Nanobody edits at a protein-tyrosine-phosphatase interface

The starting design was a 113-residue nanobody, modelled with its CDR2 lying along a strand of a protein-tyrosine-phosphatase from Betaproteobacteria. All structures and binding effects described here come from computation, not experiment.

Target: MEKGKELKVCVVCTGNICRSPTGEAVLNKKAKQRGLQTLFSSSSAGTHAYHVGEMADTRSISAAENRGYDMTSIRAQKISETDFENFDIFLAMDFEHLKTLNKIKPASSSAEVLLFLEFSQKFSRQGVPDPYYGATDGFTTVLDMIEEGADTFLDQMYPARASM

Starting nanobody: QVQLVESGGGLVQPGRSLRLSCAASGYTGNPPLMAWYRQAPGKQRELVASILIRGLTAYADSVKGRFTISRDNGKNTVYLQMNSLKPEDTAVYYCNVNTGKYWGQGTQVTVSS

The predicted pose of the binder on its target:
Amino acid sequence: MEKGKELKVCVVCTGNICRSPTGEAVLNKKAKQRGLQTLFSSSSAGTHAYHVGEMADTRSISAAENRGYDMTSIRAQKISETDFENFDIFLAMDFEHLKTLNKIKPASSSAEVLLFLEFSQKFSRQGVPDPYYGATDGFTTVLDMIEEGADTFLDQMYPARASM
Amino acid sequence: QVQLVESGGGLVQPGRSLRLSCAASGYTGNPPLMAWYRQAPGKQRELVASILIRGLTAYADSVKGRFTISRDNGKNTVYLQMNSLKPEDTAVYYCNVNTGKYWGQGTQVTVSS
Repeated sequence: MEKGKELKVCVVCTGNICRSPTGEAVLNKKAKQRGLQTLFSSSSAGTHAYHVGEMADTRSISAAENRGYDMTSIRAQKISETDFENFDIFLAMDFEHLKTLNKIKPASSSAEVLLFLEFSQKFSRQGVPDPYYGATDGFTTVLDMIEEGADTFLDQMYPARASM
Repeated sequence: QVQLVESGGGLVQPGRSLRLSCAASGYTGNPPLMAWYRQAPGKQRELVASILIRGLTAYADSVKGRFTISRDNGKNTVYLQMNSLKPEDTAVYYCNVNTGKYWGQGTQVTVSS
């Protein structure tokens, strides 16, 4: 990563209402806490348009809010081909999203495509599970995983700014 | 089974250069990340540089501008070009893939008059 250049990251799940907007909010807050607000930004998108224009799922918003993350301004959007020109890294919430991103990425794009938890030893080789149809504690579990993934990602990309 | 073999370490004078290489054999496909860590005596292992499959890199502040990481995805080999070496660069350098899952045995780099 070039010194002084902003790293632009897009977090991707299916509908962009549960997992990926949470990833966006957590990454942006943790980056700000590390003094990276001019060097890092994240957005989020879905692989499908089912929820375009909608706010995040209220259960995700509530779980994030309890830990100080604000997701209320995020609106669902669908990934487009131009996103592969605009973002440096795509973080896939699970293996299906990873497969889809690799399939649709243009050959001309140099964007990196990784799992959100790629650098986590705690959740090694895991995707973030979809909490949508599950019980409420599934949203807390997903948030725990997203916090771990965000910290390990930022530690890897900005080793001088690692959380301690 | 994955094996990592480092080479290129040695004893050099300050201001000189070394090039480390590490081949990852037995890996199916390309590792999403390849990295160099180092450990000086009495110190914790620290990340020196990393590179993602498409070439995006990250560096420790202590080596920025002096070290360059690169990879050859056809050979699953990662390189570290170390220029303007300083005595504080003296360490065992370890190759790593998959964020600490697979490690090489290490190669000693000693920078001394």

Numbering runs sequentially along each chain, without an antibody scheme. In CDR2, R54, G55 and L56 hydrogen-bonded through their backbones to target E112, while L52, L56 and A58 met a hydrophobic patch formed by target I89, L114 and M157. CDR1 and CDR3 covered the target's E118–F119 loop, binder S50 hydrogen-bonded to Q156 in a target helix, and the framework reached target P159 and A160. This design was the first baseline.

1. L52→Y replaced a CDR2 leucine that rested against target E112 and L114. The variant ranked far worse and could not be placed reliably on the target. With no trustworthy contacts to inspect, I can only infer that the larger, rigid ring did not fit the leucine's space.

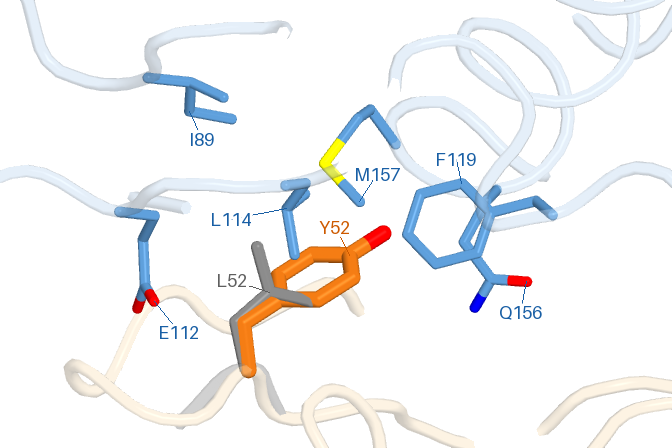
L52→Y overlaid on the baseline pose near target E112 and L114, with the old side chain gray, the new one orange and target residues blue. Only one of the repeated predictions is pictured each time, with dashes for its possible hydrogen bonds; a bond that most other predictions lack is treated as absent in the text.

2. R54→Q changed a CDR2 arginine that touched target S110 and E112, hydrogen-bonded to the S109 backbone and lay close to positively charged K105. The edit was expected to help, and the variant became the baseline. Glutamine kept the S110 and E112 contacts but gave up the S109 bond. Relief of charge repulsion probably outweighed that loss.

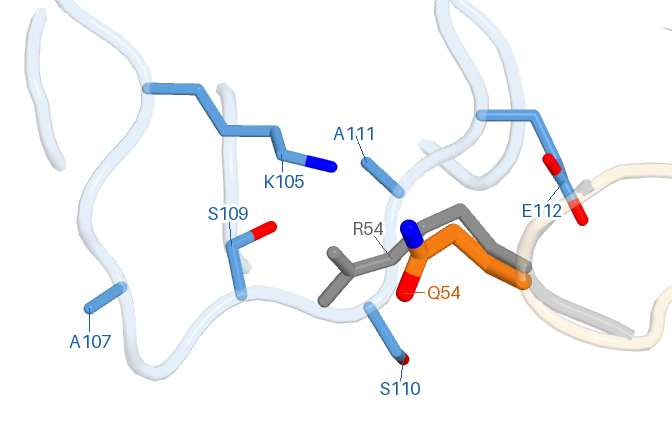
R54→Q beside target K105, S109, S110 and E112.

3. A58→K and T99→N came together. In the baseline, A58 of CDR2 touched target M157, while T99 of CDR3 lay against target F119 and hydrogen-bonded to E118 and Q121. The modelled interaction got much weaker. K58 added a hydrogen bond to the M157 backbone, and N99 traded the E118 backbone bond for one to F119. A charge beside the hydrophobic patch may be costly, but this variant alone could not apportion blame.

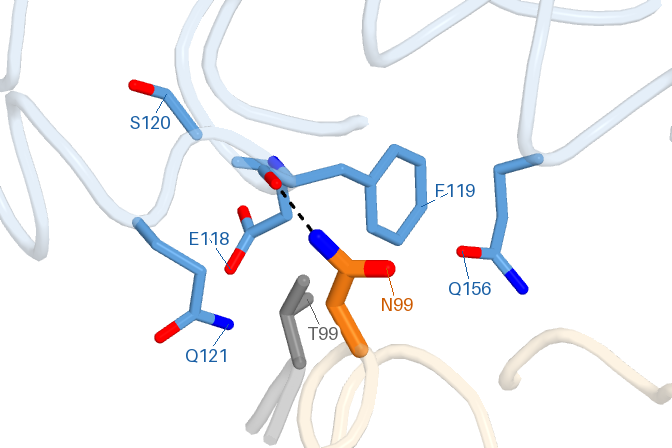
T99→N beside target E118, F119 and Q121.

4. T99→N was next made alone, changing the same threonine beside target E118, F119 and Q121. This was a poorer predicted binder than the baseline. Asparagine again moved its hydrogen bond from the E118 backbone to that of F119, perhaps a less favorable arrangement in this version of the loop. The smaller drop suggests that A58→K had added a penalty in variant 3.

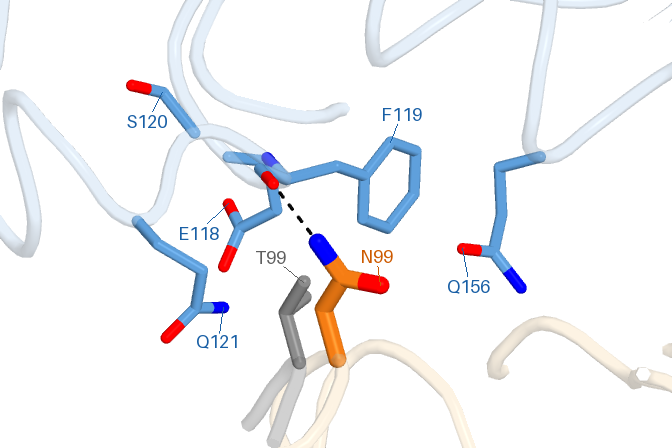
T99→N with target E118, F119, S120 and Q121.

5. L56→F put an aromatic ring in place of the CDR2 leucine touching target I89 and E112. It was predicted to be deleterious. The backbone bond to E112 survived, but the ring met target L7 instead of I89, and binder L52 lost contact with target L114. The extra bulk probably disturbed the fit of both binder side chains.

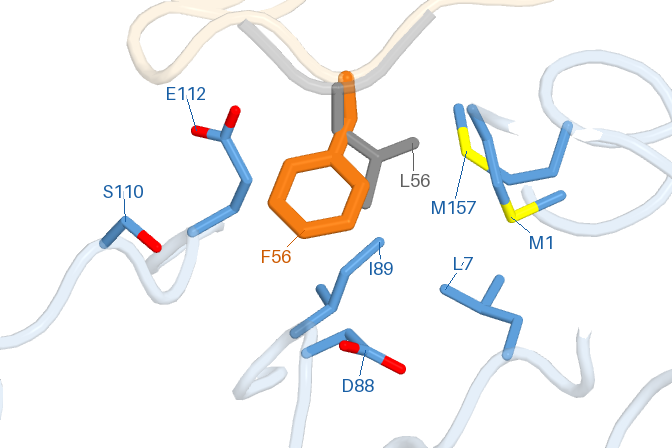
L56→F among target L7, I89 and E112.

6. L33→F and G55→E altered a CDR1 leucine touching target F119 and Q156 and a CDR2 glycine whose backbone bonded to target E112. The pair was expected to hurt badly, and no dependable binding pose emerged. Phenylalanine might crowd its neighbors, while glutamate might repel E112 or strain a turn suited to glycine. Neither edit was tested alone.

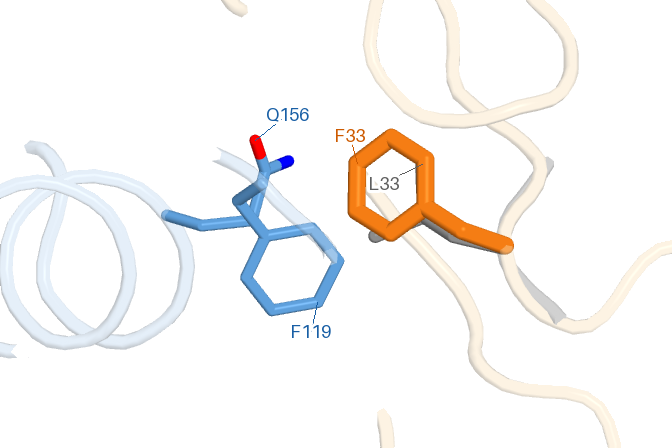
L33→F overlaid on the baseline pose near target F119 and Q156.

7. L56→I and Y59→F changed two CDR2 residues, the leucine against target I89 and E112 and a tyrosine that only grazed target P159. The modelled interaction got stronger, and both edits entered the baseline. I56 kept the leucine's contacts and added target D88, binder T57 gained a hydrogen bond to the target's M1 backbone, and F59 stayed peripheral. A β-branched residue may suit this strand-like pairing, although the two edits cannot be credited separately.

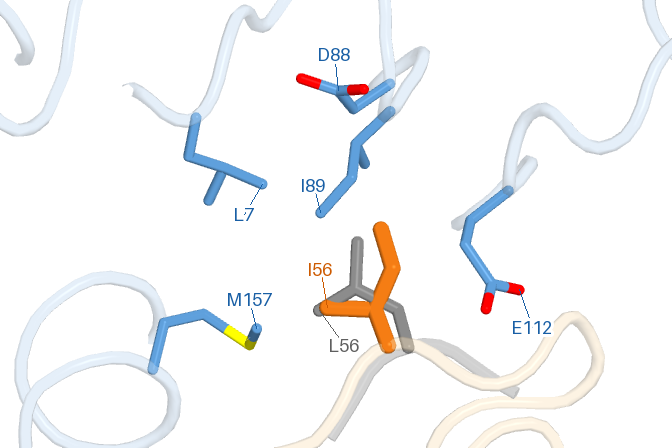
L56→I among target D88, I89 and E112.

8. Q54→M replaced the glutamine lying against target S110 and E112. The predicted effect was neutral, so glutamine stayed. Methionine made the same contacts, including the backbone bond to E112. The amide thus seemed dispensable, with another flexible, uncharged side chain serving about as well.

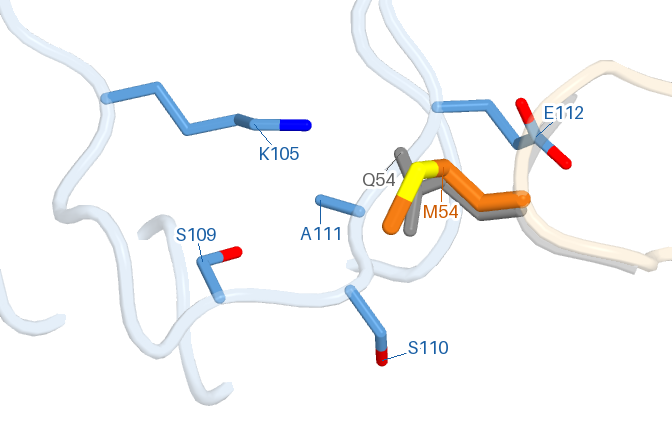
Q54→M beside target K105, S110 and E112.

9. L52→A shortened the leucine, which in this baseline touched target E112 and M157. The result was a far poorer predicted binder, with no credible position on the target. Alanine presumably left a gap in the hydrophobic contact. Taken with the tyrosine result, this pointed to a site with a narrow size preference.

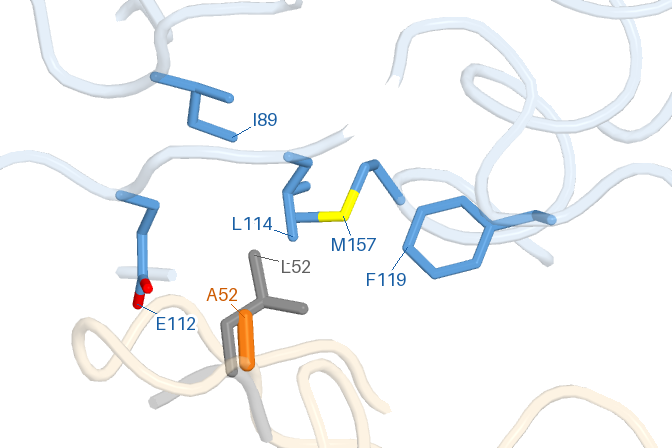
L52→A overlaid on the baseline pose near target E112, L114 and M157.

10. I53→V, T99→P and G100→D were combined. Binder I53 made a backbone bond to target E112, T99 touched target F119 and bonded to Q121, and G100 had no consistent partner. The variant ranked about level with the baseline and was not kept. V53 preserved its bond, P99 touched F119 and Q121, and D100 hydrogen-bonded to target S124. Proline lacks a backbone NH, and the bond from position 99 to Q121 disappeared, so gains and losses may have cancelled.

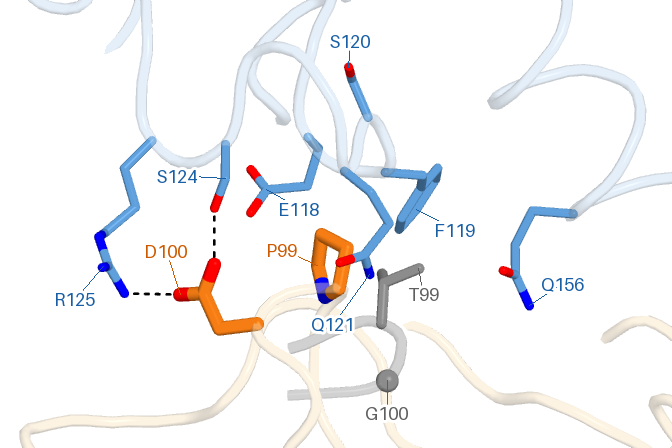
T99→P and G100→D near target F119, Q121 and S124.

11. T99→S removed a methyl group from the threonine that touched target F119 and bonded to Q121. Predicted binding was essentially unchanged, and the baseline stood. Serine held both contacts and added a hydrogen bond to the target's E118 backbone, while binder T57 lost its bond to target M1. The methyl apparently contributed little.

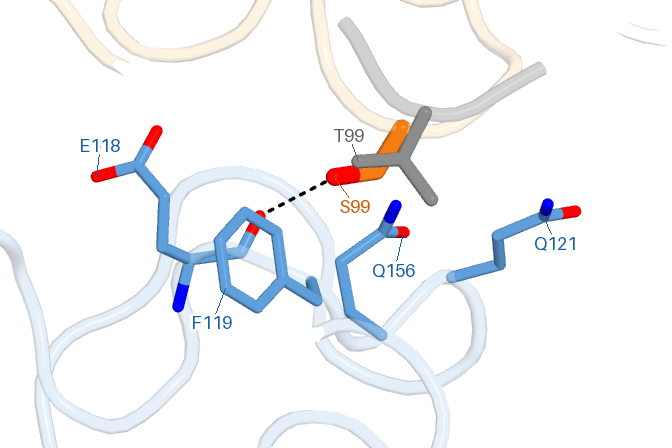
T99→S beside target E118, F119 and Q121.

12. L52→N, G55→T and F59→L all fell in CDR2, where L52 touched target E112 and M157, G55 bonded to E112, and F59 brushed target P159. Together they were predicted to be strongly deleterious, leaving the pose unresolved. A polar residue at 52 is a plausible cause, given that site's earlier sensitivity. Threonine could also have strained the glycine's backbone conformation, and no edit was isolated.

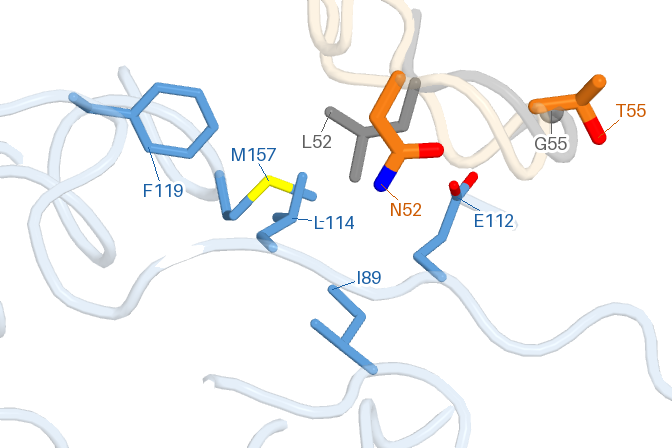
L52→N and G55→T overlaid on the baseline pose near target E112, L114 and M157.

13. Q54→R and I56→L restored two starting residues, replacing the glutamine against target S110 and E112 and the isoleucine against target D88, I89 and E112. This variant ranked far worse. Arginine again sat near target K105, the D88 contact vanished, and binder T57 lost its M1 bond. Renewed repulsion and a looser fit probably both contributed. Since F59 remained, Y59→F seemed insufficient by itself to sustain the earlier gains.

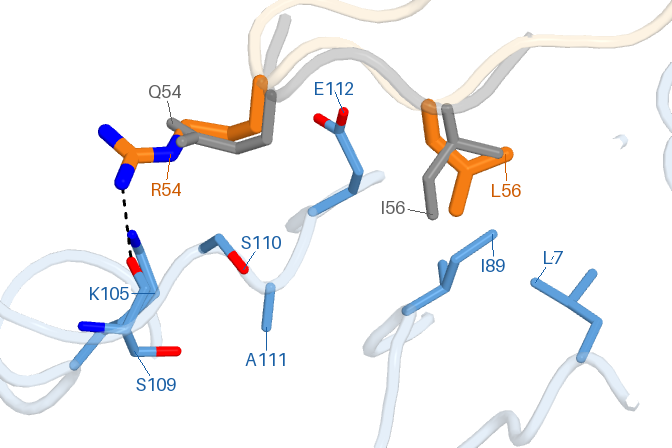
Q54→R and I56→L near target K105, S110, I89 and E112.

14. T99→N, G100→K and K101→S rewrote part of CDR3. T99 had touched target F119 and bonded to Q121, whereas G100 and K101 had no lasting contacts in this baseline. The combination was predicted to be beneficial and became the baseline. N99 now only skimmed Q121, while K100 lay against it and took over the backbone bond. Binder N98 gained a hydrogen bond to the target's E118 backbone, and T57 lost its M1 bond. Because T99→N alone had been expected to hurt, the gain probably reflected a rearrangement of the loop as a whole.

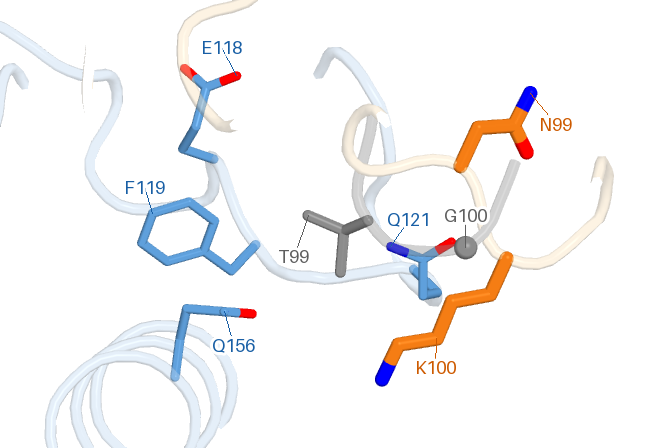
T99→N and G100→K near target E118, F119 and Q121.

15. Q54→H introduced an imidazole where glutamine touched target S110 and E112. The modelled interaction got weaker, and the edit was dropped. Histidine retained those contacts and even hydrogen-bonded to target K105, so the contacts do not explain the decline. Its rigid ring may fit less comfortably than glutamine or methionine.

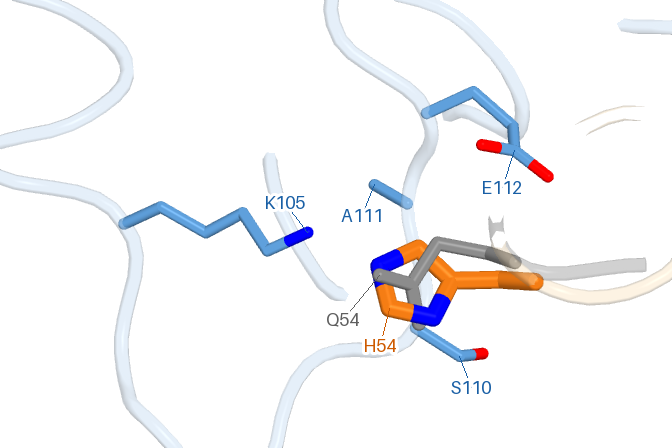
Q54→H beside target K105, S110 and E112.

The best design was variant 14, carrying R54→Q, L56→I, Y59→F, T99→N, G100→K and K101→S. It was a far better predicted binder than the start, with a confidently modelled interface.

Final nanobody: QVQLVESGGGLVQPGRSLRLSCAASGYTGNPPLMAWYRQAPGKQRELVASILIQGITAFADSVKGRFTISRDNGKNTVYLQMNSLKPEDTAVYYCNVNNKSYWGQGTQVTVSS

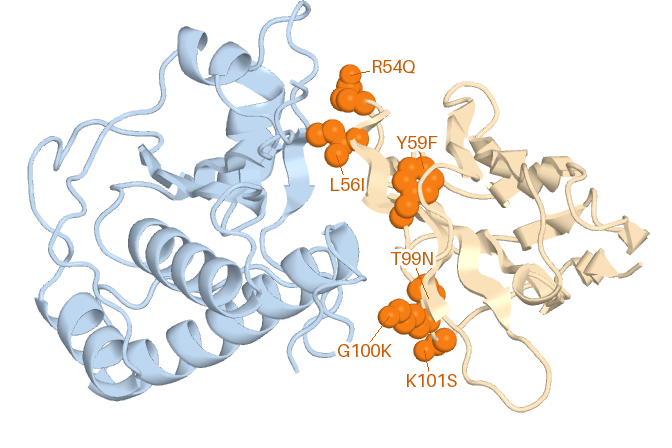
The whole final complex, with the target pale blue, the binder pale orange and side chains that differ from the start as orange spheres.

Against this target, the predictions favor a CDR2 whose backbone, at positions 53 to 56, hydrogen-bonds to target E112. They favor leucine at binder position 52, where both a larger and a smaller side chain lost the pose. At 54 they prefer a flexible, uncharged residue such as glutamine or methionine, avoiding histidine and a positive charge near target K105. At 56 they favor an aliphatic side chain against target I89, probably isoleucine, over an aromatic ring. Binder L33, G55 and A58 look safest left alone, although they were changed only in combinations.

CDR3 appears more adaptable. The favored arrangement has binder N98 against target E118 and F119 and binder K100 bonded to target Q121, with positions 99 to 101 best judged together. Throughout, an added hydrogen bond did not ensure better predicted binding, and side-chain size and local charge seemed the better guides.